# An antibody Fv against a Pseudomonas antibiotic biosynthesis monooxygenase

The surface covered by this antibody was mostly helical, with acidic and polar side chains beside a hydrophobic patch that extended onto a strand. It belonged to an antibiotic biosynthesis monooxygenase from Pseudomonas. All structures and changes in binding described here were computed, not measured.

Target sequence: MPQSSAVSHLVFARARKGQSEKLGARLLALIEPSRNASGCLSFALVNAPQDPDLWLISGSWASEDEMNNWLDAPHVQIFSEIVQTCMVSSLDFQTFATEQEAQAKALQMLRTI

Starting heavy and light chains: VH: QVQLVQSGAEVKKPGSSVKVSCKASGGSISDDVVSWVRQAPGQGLEWMGWILPEDGKTNYAQKFQGRVIITADESSNTAYMELNSLKSEDTAVYYCAKPDRYRVLRGGELKWKYSDIWGQGTMVTVSS VL: DIVLTQTPLSLPVSLGDQASISCRSSQSVVDLFGINRLHWYLQKPGQSPKLLIYKVSNRASGVPDRFSGSGSGTDFTLKISRVEAEDLGVYFCSQRLLLGRLTFGAGTKLELK

In silico complex, binder last:
């Protein structure tokens, strides 16, 4: 594998009917711990403007090693919680070699103008 | 480096309770999951439960549901495991354990490494 | 609960032998992010267990390179290329999916013939 230092990821979370506000509140709890995590370059939560049930987390990390450490952190257990308590109908995690690729995918999924 | 120091050995009668402490030093008890595992003499490892001290969430093995209470006190940097209604089958060494993630320098780069920290174990003997 | 089945339960060896220990899980130990959450521990007499291999193939600090782990999904293997006296003891596999219950295999005792 080439030694690309930075990596980006997206998490698409689709709320079950009536769960979007609760889901957003739970996902918001990830933001500050993740922004303070080692190697975090950016970390944001967005609710899709035209689809209130769709939530997107975007993150960029200085290296794959740093992102993998984040995936071991206790706050990431929120993702298991939202699945186990039936807040989501789908949860999709994707990684990208560049921020530009992640942004393109995010725009595709959010259907922004 | 984080260390976990557990309370001393105990001898208990059937039907009583025991509460084992697990104090962290060199780090926080609350920065990750704390698990409790026991080992009866000559037997394998048996998970009892864990706590995430930051929010107090617990998960208990079905075998111990209703008899075990796991707590944490951030101000004393200590986790606790209480086992009620003791039976002779509960004679075991009780361990606390937590993950430890740290950085090492390898070839000019800092790399994350994962490890576990285990307490020294607390022998609990249940006999009439 | 996820059941981990280790084979063999007893493995007699001579020093310098290669050793191989199997761990099979009743369900996939792959988490929501594609990570196999399967680990190996060594317990020597009178000591606490010590982490040997984490997430299938990563050696913990201080673990010699004669130890290697492999596998995915439900089938996992720990290999020791040349057994030394310090390697004798009981080997446990373990798993913990996020927010899941931790489970251990029954153990494999590595002992001299």
């Amino acid at each position: 594998m080439p030694q690309s230092s930075a990596v980006s990821h997206l998490v698409f979370a689709r709320a079950r009917k009536g769960q979007s506000e609760k889901l957003g509140a739970r996902l918001l709890a990830l933001i500050e711990p993740s922004r303070n995590a080692s190697g975090c370059l950016s970390f944001a939560l967005v609710n899709a403007p035209q689809d209130p049930d769709l939530w997107l987390i975007s993150g960029s990390w200085a290296s794959e090693d740093e992102m993998n450490n984040w995936l071991d952190a206790p706050h990431v257990q929120i993702f298991s919680e939202i699945v186990q308590t039936c807040m989501v109908s789908s949860l999709d995690f994707q990684t990208f070699a560049t921020e530009q690729e992640a942004q393109a995918k995010a725009l595709q999924m959010l259907r922004t103008i | 480096q984080v260390q976990l120091v557990q309370s001393g050995a105990e001898v208990k009668k059937p039907g009583s309770s025991v509460k084992v402490s697990c104090k962290a030093s060199g780090g926080s008890i609350s920065d990750d999951v704390v698990s409790w595992v026991r080992q009866a003499p000559g037997q394998g490892l048996e998970w009892m439960g864990w706590i995430l001290p930051e929010d107090g969430k617990t998960n208990y093995a079905q075998k111990f549901q209703g008899r075990v209470i796991i707590t944490a006190d951030e101000s004393s940097n200590t986790a606790y495991m209480e086992l009620n209604s003791l039976k002779s089958e509960d004679t075991a060494v009780y361990y606390c354990a937590k993950p430890d993630r740290y950085r090492v320098l390898r070839g000019g780069e800092l790399k994350w490494k994962y490890s576990d920290i285990w307490g020294q174990g607390t022998m609990v003997t249940v006999s009439s | 609960d996820i059941v981990l089945t280790q084979t063999p339960l007893s493995l007699p060896v001579s020093l310098g032998d290669q050793a191989s220990i199997s761990c099979r899980s009743s369900q996939s130990v792959v988490d929501l992010f594609g990570i196999n959450r399967l680990h190996w521990y060594l317990q020597k007499p009178g000591q606490s267990p010590k982490l040997l291999i984490y997430k299938v193939s990563n050696r913990a600090s201080g673990v010699p390179d004669r130890f290697s782990g492999s596998g995915s999904g439900t089938d996992f293997t720990l290999k020791i290329s040349r057994v030394e006296a310090e390697d004798l003891g009981v080997y446990f596999c373990s798993q913990r999916l996020l927010l899941g219950r931790l489970t251990f295999g029954a153990g494999t005792k590595l002992e001299l013939k």

Numbering runs sequentially along each chain, without an antibody numbering scheme. Binder residues are labelled heavy-chain or light-chain, and all others belong to the target. The heavy chain lay mainly against D65, E66, N69 and D72 to H75, while the light chain covered L71, D72, much of V76 to E81, L91 and F93. Each step was built on and compared with the reference, the best design up to that point, initially the starting Fv.

Step 1. For the light-chain L99F/G100L variant, the predicted strength of binding shrank sharply. In CDR-L3, L99 had rested against Q77, S80 and E81, while G100 had no stable contact. The variant could not be placed reliably on the target. Enlarging both neighbours at once may have crowded the loop against the helix, but neither substitution could be blamed alone.

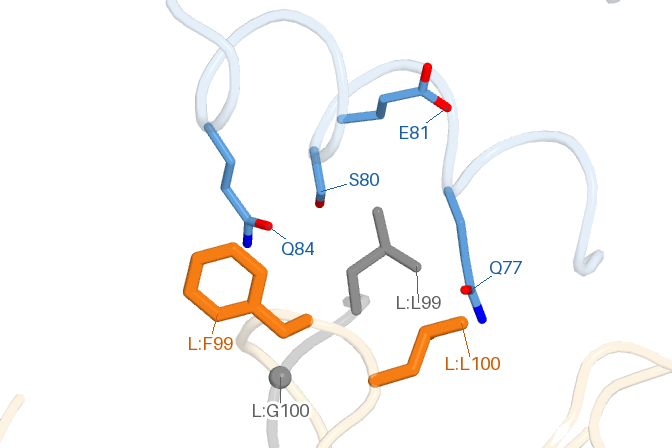
Light-chain L99F/G100L laid onto the reference pose near Q77, S80, E81 and Q84, with old side chains gray, new ones orange and target residues blue. Each close-up shows one of several predicted models, with close polar atoms joined by dashes; the discussion ignores those that don't recur across predictions.

Step 2. With heavy-chain R103T and light-chain L32Y applied, binding was presumably much reduced. R103, in CDR-H3, had made a hydrogen bond to S38 and a salt bridge with E66, and L32, in CDR-L1, had packed against F79 and L91. No dependable pose emerged. Threonine is short and uncharged, and tyrosine brings bulk and a hydroxyl to a hydrophobic site, so either could have been costly.

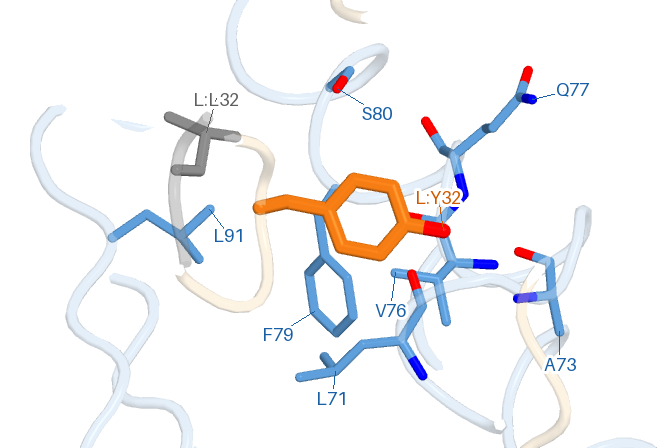
Light-chain L32Y overlaid on the reference pose, with target residues including F79 and L91.

Step 3. Light-chain F33N/L99I presumably made the binder far inferior to the reference. The F33 ring in CDR-L1 had nestled among L71, V76, F79 and F93, a hydrophobic group poorly suited to a small polar amide. That mismatch was a plausible cause, although isoleucine also changed the shape facing Q77, S80 and E81, and the modelled complex was too uncertain to show new contacts.

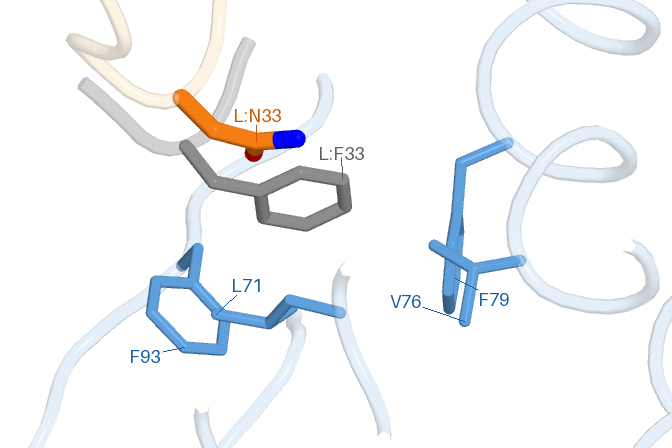
Light-chain F33N superimposed on the reference pose beside L71, V76, F79 and F93.

Step 4. The heavy-chain L52P/R103L change was predicted to hurt binding badly. L52, in CDR-H2, had only grazed P74 and Q77, but proline could have distorted its loop. Leucine at 103 could reproduce neither the hydrogen bond to S38 nor the salt bridge with E66. The variant's position on the target remained unresolved.

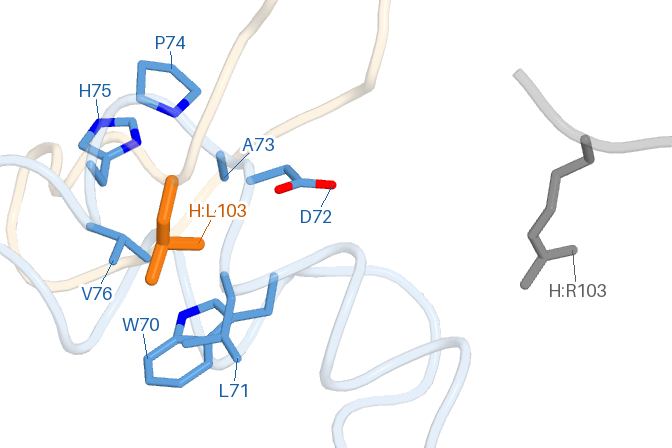
Heavy-chain R103L laid onto the reference pose, with target residues W70 to V76.

Step 5. For the heavy-chain R103L/W112N variant, computed binding fell steeply. W112, in CDR-H3, had lain across D65, E66 and N69, hydrogen-bonding to E66 and, through its backbone, to D65. Asparagine offers little of that broad surface, and the charge at 103 was gone too. No reliable pose was found, plausibly because both grips on E66 were disturbed.

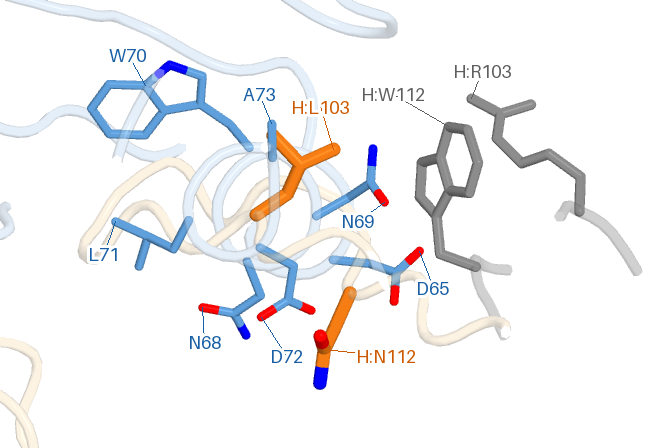
Heavy-chain W112N/R103L overlaid on the reference pose near D65, N68, N69 and D72.

Step 6. With light-chain L98F/L99F applied, binding was presumably maintained. L98 had packed against Q77 and made a backbone hydrogen bond to S80, whereas F98 lay against Q84. F99 kept S80 but lost Q77 and E81. New ring packing may have offset the losses. Phenylalanine at 99 was thus tolerated in this pairing, unlike that of step 1. The reference stayed unchanged.

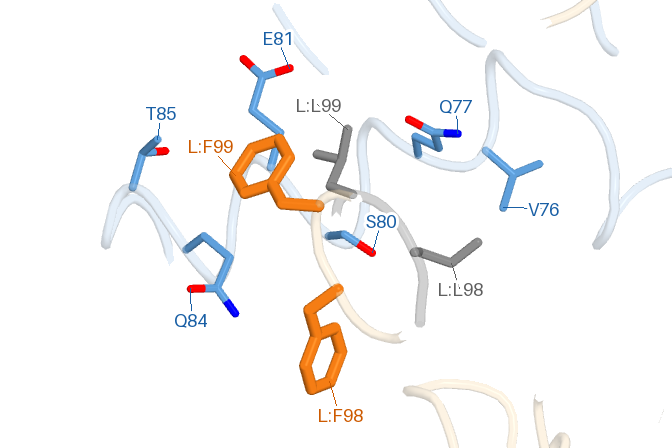
Light-chain L98F/L99F beside target residues including Q77, S80, E81 and Q84.

Step 7. Heavy-chain D32E/L52Y presumably left the binder on par with the reference. In CDR-H1, glutamate packed against P74 as aspartate had. Tyrosine at 52 also packed there, where leucine had merely brushed P74 and Q77. Aromatic rings often sit well on proline, but the pair brought no clear predicted gain and was not kept.

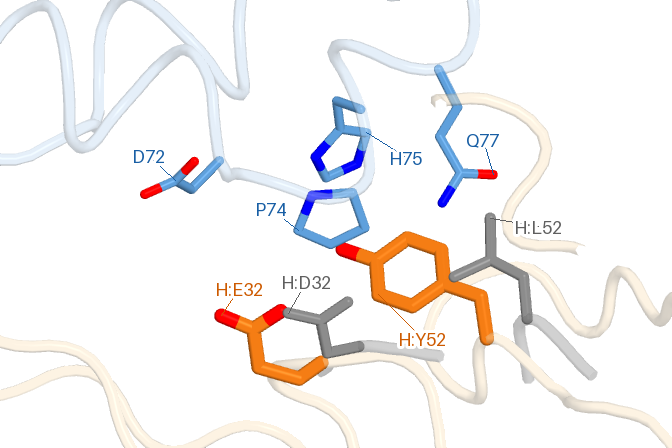
Heavy-chain D32E/L52Y near D72, P74, H75 and Q77.

Step 8. The change combining heavy-chain W112L and light-chain R37S was predicted to hurt binding severely. Leucine lacks the flat ring and the NH donor that tryptophan had presented to the surface around E66. R37, in CDR-L1, had formed a salt bridge with D72 and a hydrogen bond to the L71 backbone, both probably beyond a serine. With no trustworthy pose, the effects could not be separated.

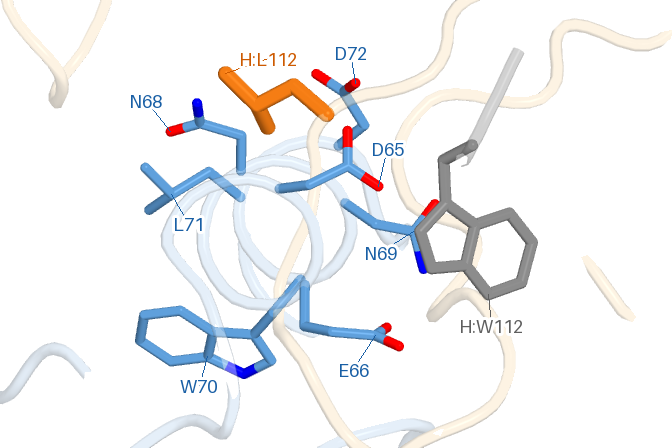
Heavy-chain W112L superimposed on the reference pose, with target residues including D65, E66 and N69.

Step 9. For the light-chain F33L/L99M variant, the expected strength of binding shrank. L33 still reached F93 but no longer packed against L71, V76 or F79. M99 held S80 and E81 and let go of Q77. The larger loss of contact at 33 suggested that hydrophobicity was not enough there and that the ring's size and shape mattered, although methionine may have contributed.

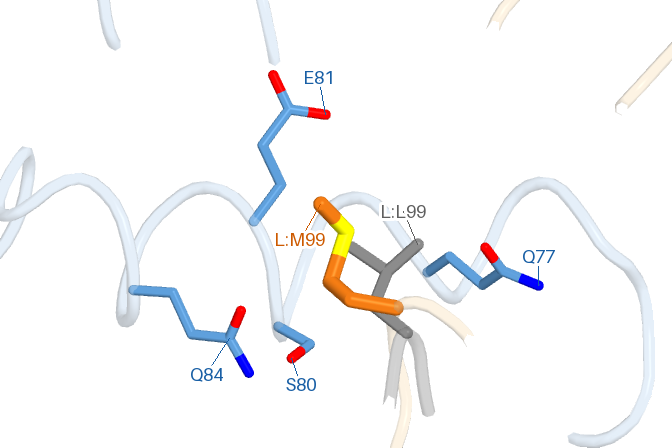
Light-chain L99M beside Q77, S80, E81 and Q84.

Step 10. With heavy-chain D32P and light-chain F33G/L99W applied, binding was presumably greatly reduced. Glycine removed the ring from the hydrophobic patch altogether, proline constrained the loop facing P74, and tryptophan added bulk near Q77, S80 and E81. The binder could not be positioned with confidence. The result fitted a need for F33 without isolating it.

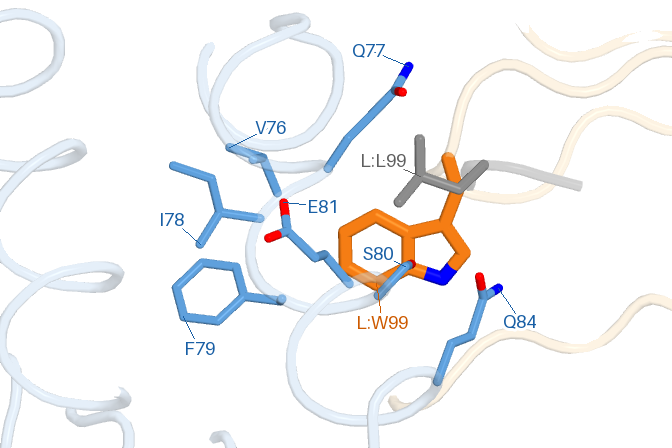
Light-chain L99W laid onto the reference pose near V76 to E81 and Q84.

Step 11. Heavy-chain E54D/K111G presumably made the binder inferior to the reference. In CDR-H2, the shorter aspartate kept the hydrogen bond to H75 but lost glutamate's packing against it. Position 111 only skimmed D65 before and after. Glycine may nevertheless have loosened CDR-H3 next to W112, and it removed a positive charge near an acidic surface.

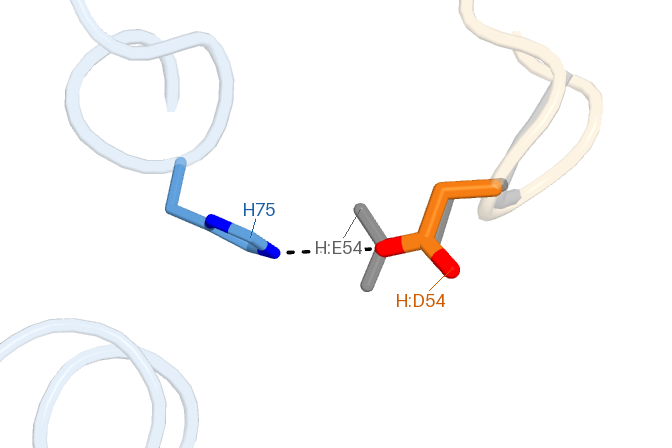
Heavy-chain E54D beside H75.

Step 12. The change combining heavy-chain R103K/L110Y and light-chain G100L was predicted to help binding. K103 preserved the hydrogen bond to S38 and the salt bridge with E66, suggesting that a long, positive side chain was what this site required. Y110, like the leucine before it, scarcely met D65. Light-chain L100 added packing against Q77, this time with leucine beside it at 99 rather than the phenylalanine of step 1. Meanwhile, heavy-chain R101 lost its hydrogen bond to the D72 backbone, and light-chain L99 lost S80. No single substitution could be credited, and all three entered the new reference.

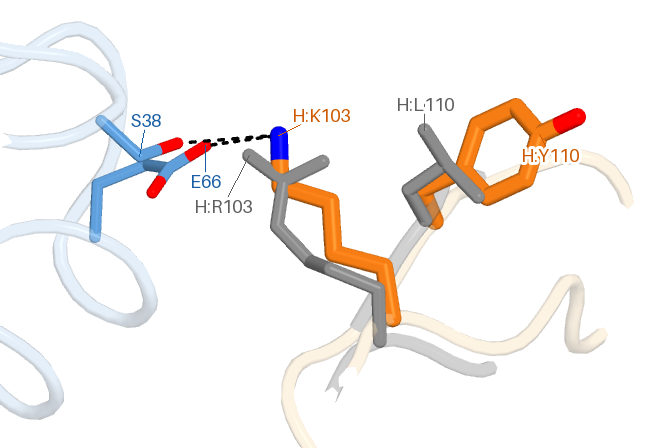
Heavy-chain R103K/L110Y with target residues S38 and E66.

Step 13. For the heavy-chain W112F/Y114H variant, predicted binding dropped sharply, and the reference stood. W112 had by then been packing against S38 as well as D65, E66 and N69, whereas Y114 had no consistent contact. No credible pose was obtained. Phenylalanine is aromatic but smaller and has no side-chain donor for E66, which pointed to a need for tryptophan itself, though H114 could have altered the loop.

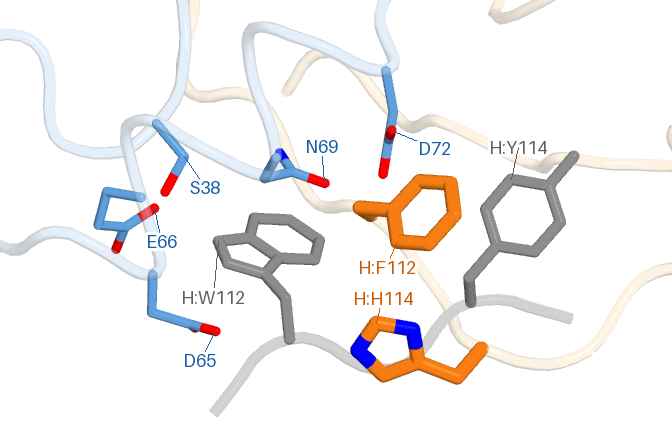
Heavy-chain W112F/Y114H overlaid on the reference pose near S38, D65, E66, N69 and D72.

Step 14. With light-chain V30L/L98K applied, binding was presumably enhanced. Position 30, in CDR-L1, had no lasting target contact before or after. L98 had none in the current reference either, and K98 only brushed Q77, S80 and Q84. Light-chain L99 regained its packing against S80. The loops may have settled differently, but these contacts did not fully explain the gain. Both substitutions were kept.

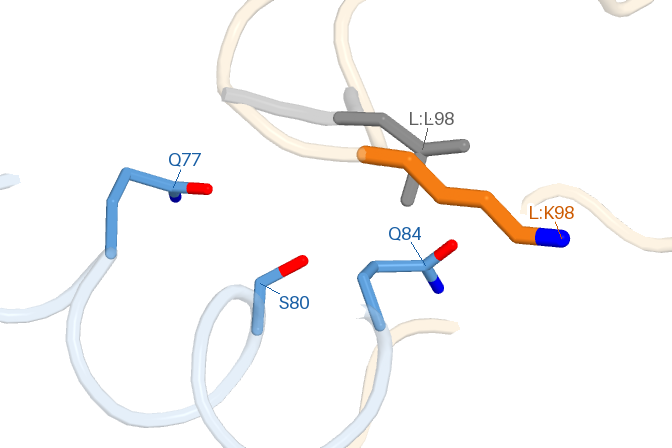
Light-chain L98K near Q77, S80 and Q84.

The design from step 14 was the best overall, carrying heavy-chain R103K/L110Y and light-chain V30L/L98K/G100L. Its predicted binding was far better than that of the starting Fv, although its modelled interface was only moderately confident.

Final heavy and light chains: VH: QVQLVQSGAEVKKPGSSVKVSCKASGGSISDDVVSWVRQAPGQGLEWMGWILPEDGKTNYAQKFQGRVIITADESSNTAYMELNSLKSEDTAVYYCAKPDRYKVLRGGEYKWKYSDIWGQGTMVTVSS VL: DIVLTQTPLSLPVSLGDQASISCRSSQSVLDLFGINRLHWYLQKPGQSPKLLIYKVSNRASGVPDRFSGSGSGTDFTLKISRVEAEDLGVYFCSQRLKLLRLTFGAGTKLELK

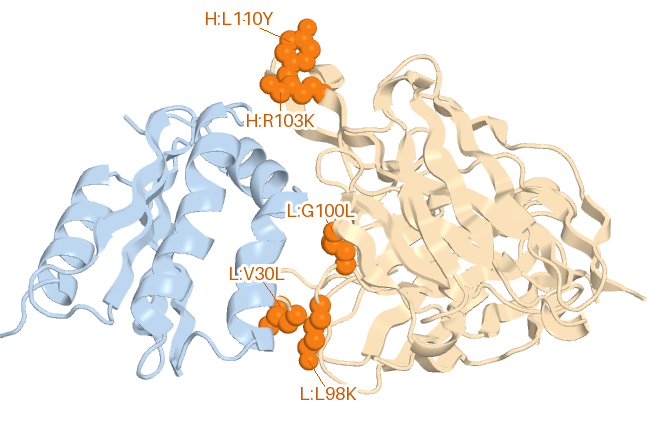
The whole final complex, with the target pale blue, the binder pale orange and side chains that differ from the start shown as orange spheres.

Because substitutions always came in groups, the preferences at single positions were inferences. On the hydrophobic patch of L71, V76, F79 and F93, the predictions favored the aromatic ring of light-chain F33, flanked by L32 and I35. Around S38, D65, E66 and N69, they favored tryptophan at heavy-chain 112 and a long, positive side chain at 103. The final model also paired D72 with light-chain R37 and K55, N69 with heavy-chain R101, and H75 with heavy-chain E54. Heavy-chain K57 formed a salt bridge with E81 but lay near the like charge of R26.

The stretch from Q77 to Q84 accepted more variety, with the best predictions coming from lysine at light-chain 98 and leucines at 99 and 100. The predictions argued against shrinking light-chain F33, replacing heavy-chain W112, removing the positive charges facing E66 and D72, or pairing light-chain F99 with L100.